# Editing a two-helix minibinder against a glycosyl transferase domain protein

The starting design is a 65-residue minibinder that lays two helices against its target, a glycosyl transferase family 28 C-terminal domain-containing protein from Streptosporangiales.

Target sequence: MGERVNTDARPLVLVTVGTDHHPFDRLTGWIERWLESRGGTVRCVVQNGTSRAVRGAECHTMLPHGELRTLMEQAAAIVCQGGPGGITESRSAGRLPIVVPRTARLGEHVDDHQIRFTQVMAASGRIALAGSEAELTAHLDAALAGPSRYRVTPDGGTSPVATTLLFGELVGDLVARPRGRARLRRD

Starting design: MSSSSSSSDDEKRDIMIYLIEEAEETLKKIKELLKKNDDDEEVIEGIRRKIKSLHFLVDILMELS

This is the structural model for those sequences.
């Protein structure tokens, strides 16, 4: 049962940093500075995990999934880290997420694959990529000014059974392919 | 086709490998959740969310392949 009356008229921004044990203090710091610039005109909820709390936001180490989903459905903007879980959840809630990828160089992840992955997702229109503080700020300001620009039709998706079977086939194909063409390696 | 076509194929393969690694981690987490009390609604919902992440990963793999 969600709250039937929301007395906070401020637009909602939801930020999730994922469940990684590496802190993402770069992102929470960027959000904190942005909130200061907004002068209390934005309600911000942050699931901060192992990261520092954000001044001016309602911070939770973790949120129950149902509560998180409700917030996603209410949010004018969703900011998440560069993993597929947050992206999937935001899009299923009808939102185009603003995504800040983690980097290994800053101790945020074990490698830099999120950077390349999010570039591909942005190129296909699946996310709004924020590769810098300025880009994050621009996306957040745009989302508040025109929320419809950050809405998507939730993907219809493939059935769970079909997806599982296709996944097994794709993995088999990758293992069987020779390097550089149809097969990645020979057994 | 341009000479960068080979480099583009290497980039696709790297991304596909990353997606496979993310799927393996997701399956590992599903297995860990399955070892817990399966009557717990939070555990059941956790598994469902991770299956949705697998759907997303497979959709991307299909587009890249």
């Amino acid at each position: 049962m969600g709250e039937r009356v929301n007395t906070d008229a401020r637009p909602l921004v939801l930020v999730t940093v994922g469940t990684d044990h590496h802190p993402f203090d770069r992102l929470t710091g960027w959000i904190e500075r942005w909130l200061e610039s907004r002068g209390g005109t934005v309600r911000c909820v942050v699931q901060n995990g192992t990261s520092r709390a954000v001044r001016g936001a309602e911070c939770h180490t973790m949120l129950p999934h149902g509560e998180l989903r409700t917030l996603m459905e209410q949010a004018a903007a969703i900011v998440c880290q560069g993993g597929p879980g947050g992206i999937t959840e935001s899009r299923s809630a009808g939102r185009l997420p603003i995504v800040v990828p983690r980097t290994a160089r800053l101790g945020e992840h074990v490698d830099d694959h999120q950077i390349r992955f999010t570039q591909v997702m942005a190129a296909s229109g699946r996310i709004a990529l924020a590769g810098s503080e300025a880009e994050l700020t621009a996306h957040l300001d745009a989302a508040l000014a025109g929320p419809s620009r950050y809405r998507v039709t939730p993907d219809g998706g493939t059935s769970p059974v079909a997806t599982t079977l296709l996944f097994g086939e794709l993995v088999g194909d990758l293992v069987a392919r020779p390097r550089g063409r149809a097969r990645l390696r020979r057994d | 086709m341009s000479s960068s076509s080979s480099s583009s194929d290497d980039e696709k393969r790297d991304i596909m490998i990353y997606l496979i690694e993310e799927a393996e981690e997701t399956l590992k987490k599903i297995k860990e959740l399955l070892k817990k009390n399966d009557d717990d609604e939070e555990v059941i919902e956790g598994i469902r969310r991770k299956i949705k992440s697998l759907h997303f990963l497979v959709d991307i793999l299909m587009e890249l392949s």

On the binder's first helix, Ile15, Tyr18 and Leu19 cover a target patch made of His113, Arg116, Phe117 and Val120. On its second, Phe56 nestles among the target's Pro84, Ile87, Thr88, Met121 and Arg126, while Glu63 forms a salt bridge with that arginine.

All structures and changes in binding here are predictions, not measurements. Each mutant is made from the best design so far and compared with it, and edited residues always belong to the binder.

## 1. What do tyrosine in place of Lys50 and arginine in place of Lys52 do?

Result: The mutant is predicted to bind better, and both second-helix edits are kept. Lys52 only grazed the target's Thr88, whereas arginine forms a salt bridge with Glu89, despite the target's positive Arg69 nearby. Tyr50 brushes the target's His65, where lysine had no lasting contact, and the binder's Glu42 gains contacts with Pro64 and His65. The salt bridge is a plausible cause, though neither edit is tested alone.

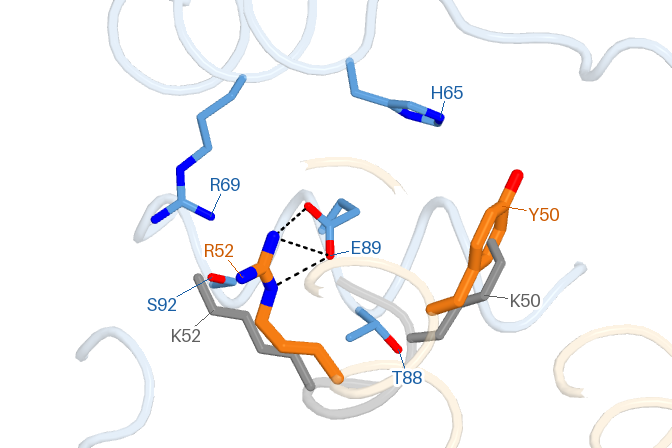
Arginine for Lys52 and tyrosine for Lys50 near the target's His65, Arg69 and Glu89, with old side chains gray, new ones orange and target residues blue. Throughout, dashed lines are the polar contacts of just the one model drawn; the description keeps to bonds found in a majority of the models.

## 2. How about tryptophan in place of Phe56 and arginine in place of Glu63?

Result: This pair is predicted to bind worse and is dropped. The larger ring keeps most of phenylalanine's neighbours on the target, trading Arg126 for Phe117. Further along the second helix, Arg63 replaces the salt bridge to the target's Arg126 with two neighbouring positive charges. Repulsion is a likely cost, but the ring may contribute.

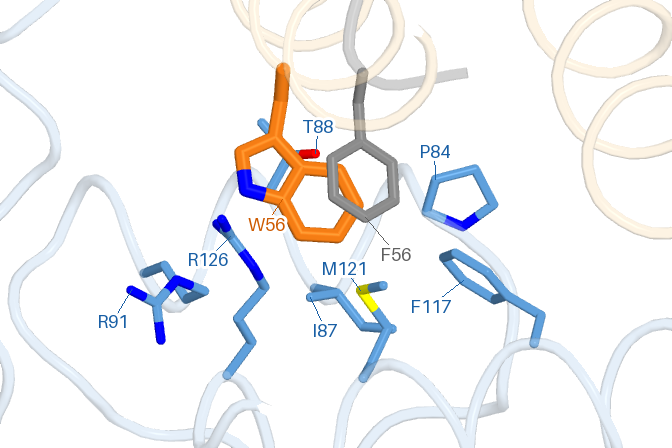
Tryptophan for Phe56 among the target's Pro84, Ile87, Phe117 and Met121.

## 3. What happens with tyrosine in place of Phe56?

Result: Predicted binding is worse, so phenylalanine stays. Tyrosine touches the target's Thr88 and Arg91 but loses Pro84, Ile87, Met121 and Arg126. It differs by just a hydroxyl, which suggests that this largely nonpolar pocket accommodates a polar tip poorly.

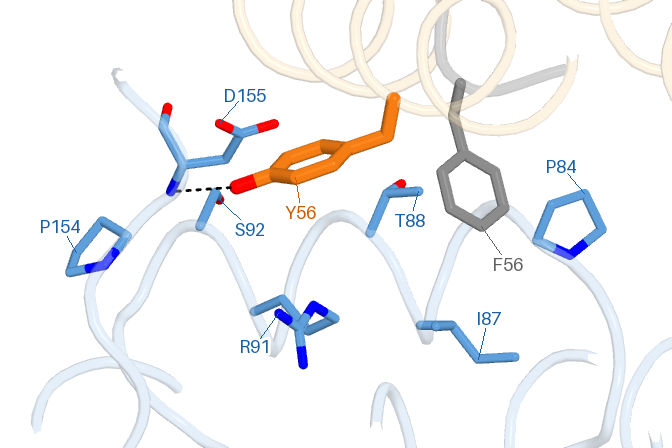
Tyrosine for Phe56 with the target's Pro84, Ile87, Thr88 and Arg91.

## 4. What about asparagine in place of Asp14 and tyrosine in place of Arg52?

Result: The mutant is predicted to bind worse and is set aside. It cannot be placed reliably on the target, so its contacts are unknown. Asp14, on the first helix, only skimmed the target's His113, while Arg52 paired with Glu89. Tyrosine cannot supply that charge, making it the likelier suspect.

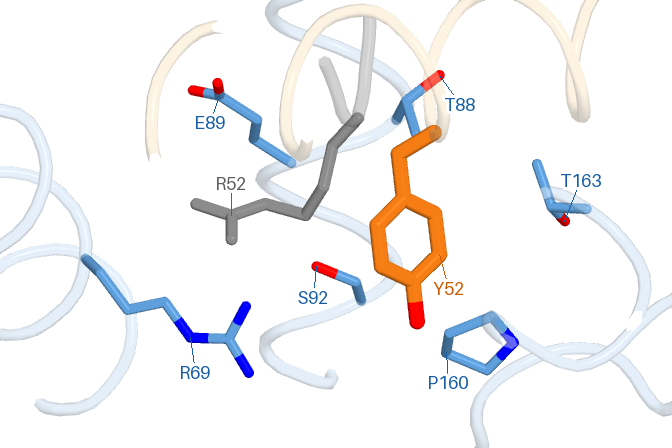
Tyrosine for Arg52 near the target's Arg69, Thr88 and Glu89.

## 5. What comes of serine in place of Tyr18 and asparagine in place of Arg49?

Result: These edits are predicted to weaken binding, and neither is kept. On the first helix, serine retains the target's His113 but loses Phe117, which the tyrosine ring reached. On the second, asparagine only brushes the target's His65 and Glu89, where arginine lay against both. The binder also moves. Lost ring contact may matter, though the effects cannot be separated.

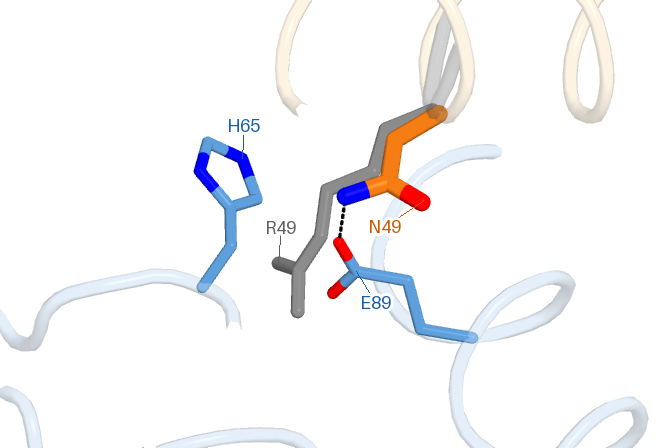
Asparagine for Arg49 by the target's His65 and Glu89, with the old binder overlaid on the new pose.

## 6. How do phenylalanine in place of Leu19 and serine in place of Arg52 fare?

Result: The prediction is for worse binding, and both are discarded. Again, no trustworthy placement emerges. Leu19 rested against the target's Phe117, and a bulkier ring might crowd that spot. However, both mutants that remove Arg52 lose their defined position, hinting that its bridge to the target's Glu89 helps anchor the binder.

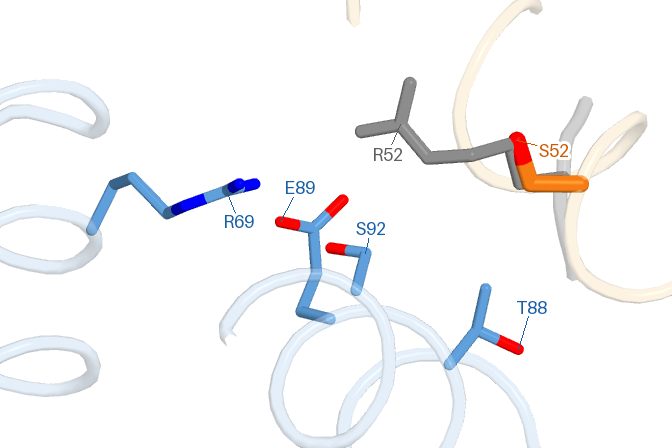
Serine for Arg52 near the target's Arg69, Thr88 and Glu89.

## 7. What does tyrosine in place of Leu19 do?

Result: The mutant is predicted to bind about as well, so leucine remains. Tyrosine keeps the contact with the target's Phe117, hydrogen-bonds to its backbone and reaches Val120 and Met121, so a ring can fit here. But the binder repositions, and its Glu42 loses the target's Pro64 and His65. Gains on one helix may be cancelled on the other.

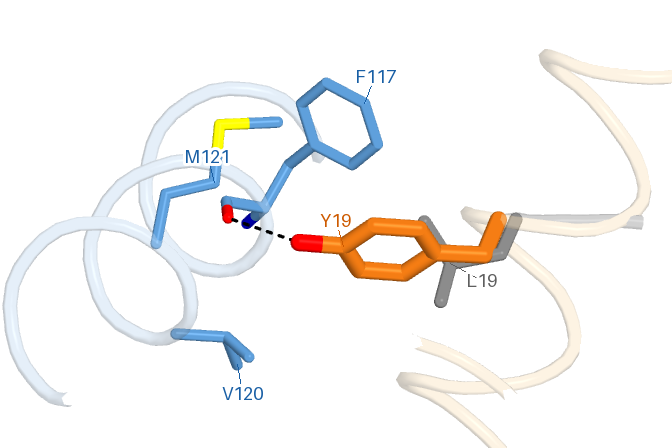
Tyrosine for Leu19 by the target's Phe117, Val120 and Met121, with the old binder overlaid on the new pose.

## 8. What about tyrosine in place of Phe56 with leucine in place of Ile60?

Result: Together they are predicted to bind worse and are dropped. Of phenylalanine's target neighbours, tyrosine keeps only Thr88. One helical turn away, Leu60 holds the target's Met121 and exchanges Phe117 for Arg126. Tyrosine alone was already unfavorable, and leucine does not rescue it.

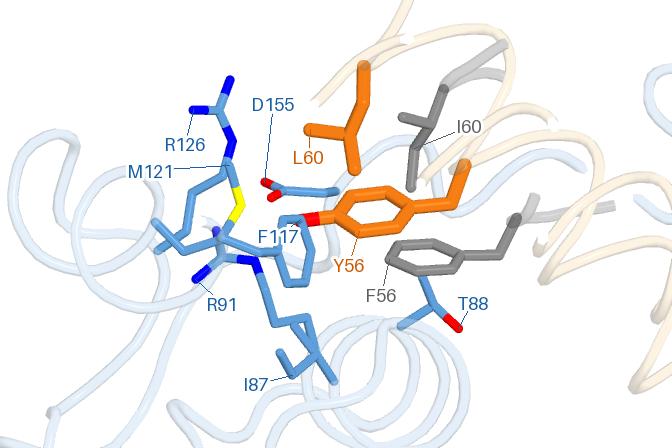
Tyrosine for Phe56 and leucine for Ile60 around the target's Thr88, Phe117, Met121 and Arg126.

## 9. How does leucine in place of Ile15 fare?

Result: This mutant is predicted to bind better and becomes the best design so far. Isoleucine lay against the target's Arg116, while leucine meets Phe117 and Val120. The two are the same size, but leucine branches further from the backbone, which probably helps it reach this hydrophobic surface from the first helix.

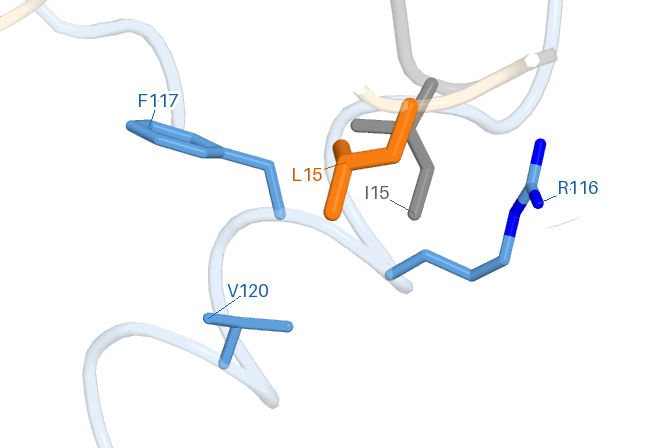
Leucine for Ile15 beside the target's Arg116, Phe117 and Val120.

## 10. What do glycine in place of Leu15, arginine in place of Glu24 and tyrosine in place of Arg49 do?

Result: The trio is predicted to bind worse and is not kept. Glycine loses the target's Phe117 and only skims Val120, while position 24 has no lasting contact before or after. Tyr49 keeps the target's His65 and Glu89, adds Gly85 and hydrogen-bonds to the backbone of Gly86, and the binder settles differently. Those gains may be outweighed by glycine, which removes a hydrophobic contact and tends to loosen helices.

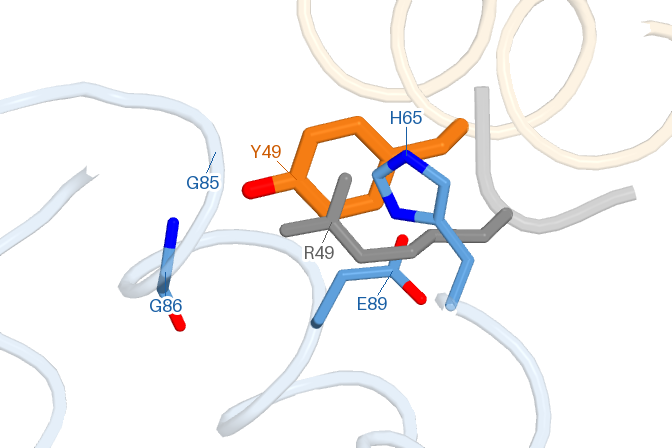
Tyrosine for Arg49 with the target's His65, Gly85, Gly86 and Glu89.

## 11. What happens with threonine in place of Glu42 and serine in place of Gly46?

Result: Binding is predicted to be worse, so both second-helix edits are dropped. Glu42 touched the target's Pro64 and His65 and hydrogen-bonded to the histidine's backbone, while Gly46 grazed His65. Neither replacement holds on to the target, and the binder's Glu45 also loses His65. Threonine may simply be too short to do glutamate's job.

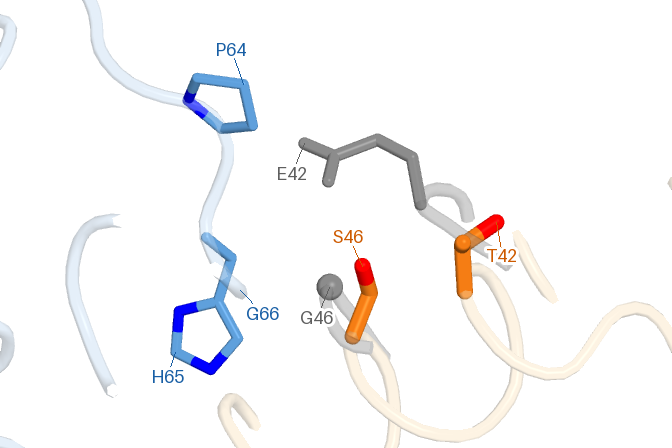
Threonine for Glu42 and serine for Gly46 near the target's Pro64, His65 and Gly66.

## 12. How about tryptophan in place of Tyr18, alanine in place of Arg49 and serine in place of Ile51?

Result: The mutant is predicted to bind better, and all three edits carry forward. Tryptophan meets the target's His113 and Phe117, as tyrosine did, and the binder's Asp14 gains a hydrogen bond to His113. Ala49 keeps the target's Glu89 but loses His65, and Ser51 gives up a faint contact with Thr164. The broader ring may cover its patch better, but the contacts single out no edit.

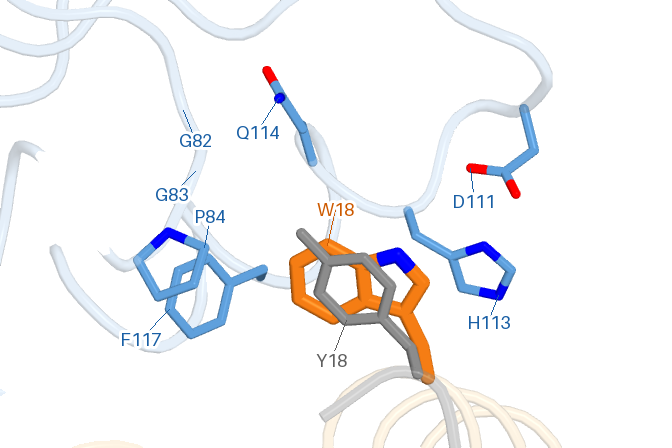
Tryptophan for Tyr18 beside the target's Pro84, His113 and Phe117.

## 13. What comes of isoleucine in place of both Leu54 and Leu57?

Result: Predicted binding improves, making this the best design so far. On the second helix, Ile54 reaches the target's Phe167, where leucine had no consistent partner, and Ile57 keeps the contact with Pro84. The binder adjusts its seating: its Ile20 meets the target's Leu174, and its Glu42 and Glu45 gain contacts with His65, though Asp14 loses its hydrogen bond. The benefit may come from this overall fit.

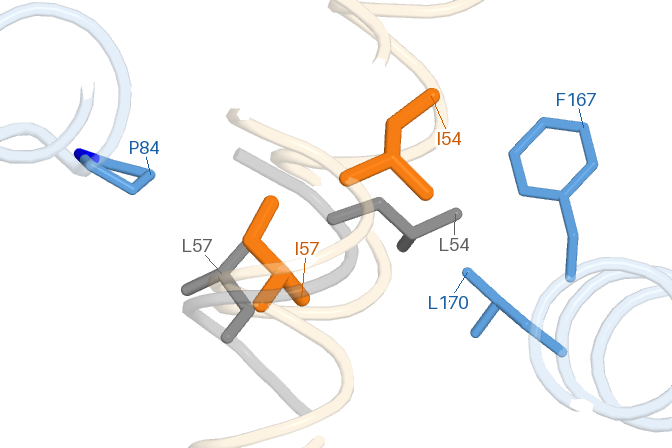
Isoleucine for Leu54 and Leu57 near the target's Pro84, Phe167 and Leu170.

## 14. What does leucine in place of Glu11 do?

Result: Predicted binding is essentially unchanged, and glutamate stays. Either side chain only grazes the target's Arg116 from the first helix, and the binder's Ile54 loses the target's Phe167. A greasy residue seems to find little to bury at this edge.

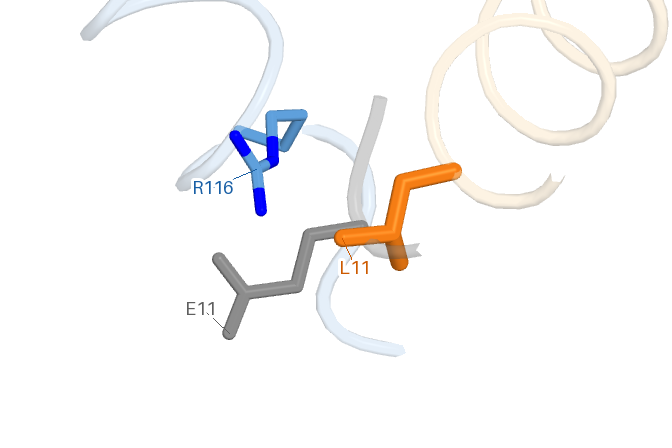
Leucine for Glu11 next to the target's Arg116.

## 15. What about methionine in place of Asp59?

Result: The mutant is predicted to bind about the same and is not adopted. Aspartate, on the second helix, brushed the target's Thr158. Methionine lightly touches Asp155 too, while the binder's Ile20 loses the target's Leu174. These polar neighbours probably offer a hydrophobic side chain little.

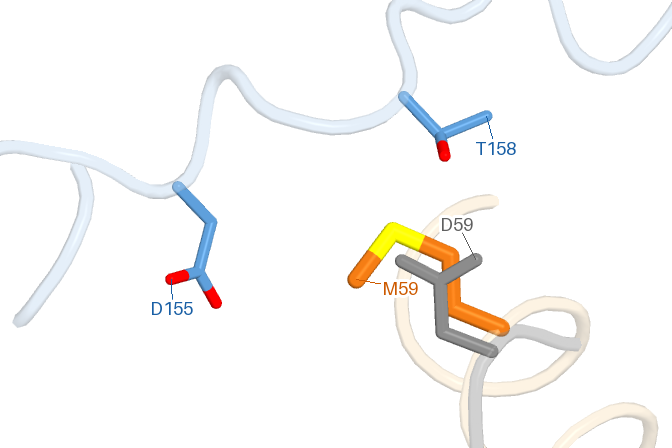
Methionine for Asp59 near the target's Asp155 and Thr158.

## 16. How do phenylalanine in place of Trp18, proline in place of Glu24 and arginine in place of Leu27 fare?

Result: This mutant is predicted to bind far worse and is discarded. Phe18 still meets the target's His113 and Phe117, but Pro24 loses Leu174, Arg27 loses a light contact with Phe167, and the binder moves. Proline may distort the first helix, since it cannot donate a backbone hydrogen bond, and arginine brings charge to a hydrophobic spot. The blame cannot be divided.

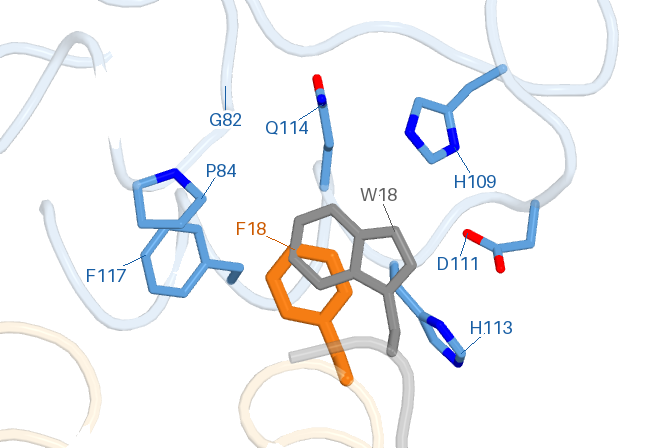
Phenylalanine for Trp18 beside the target's Pro84, His113 and Phe117.

## What does this target want from a binder?

The best design overall is mutant 13, which is predicted to bind far better than the start, with a confidently modelled interface. It carries the edits Leu15, Trp18, Ala49, Tyr50, Ser51, Arg52, Ile54 and Ile57.

Final design: MSSSSSSSDDEKRDLMIWLIEEAEETLKKIKELLKKNDDDEEVIEGIRAYSRSIHFIVDILMELS

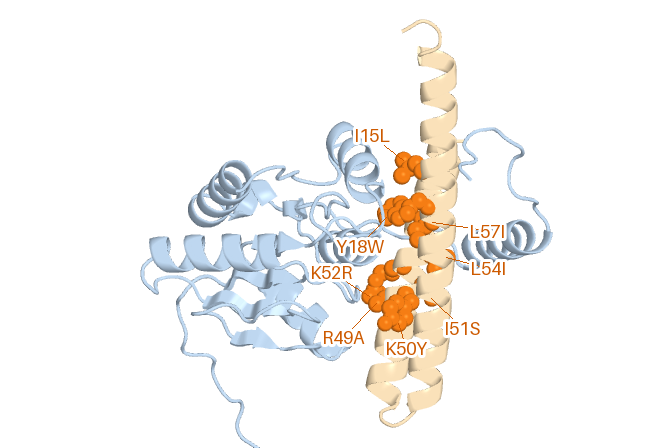
The final complex, with the target pale blue, the binder pale orange and side chains that differ from the start as orange spheres.

On the binder's first helix, the predictions favor hydrophobic cover for the target's Phe117: leucine at 15, a large ring at 18, and leucine at 19, where tyrosine does about as well.

On the second, they favor phenylalanine at 56, in the target's pocket of Pro84, Ile87, Thr88 and Met121, flanked by isoleucines at 54, 57 and 60. Polar contacts surround this core: the binder's Arg52 pairs with the target's Glu89, its Glu63 with Arg126, and its Glu42 and Tyr50 hydrogen-bond to His65. Many of these preferences are inferred from combined edits.

The clearest thing to avoid is tyrosine at 56. The predictions also disfavor mutants that remove Arg52, shorten Glu42, put a positive charge at 63, or bring glycine or proline into the first helix. Hydrophobic side chains at the peripheral positions 11 and 59 offer no predicted gain.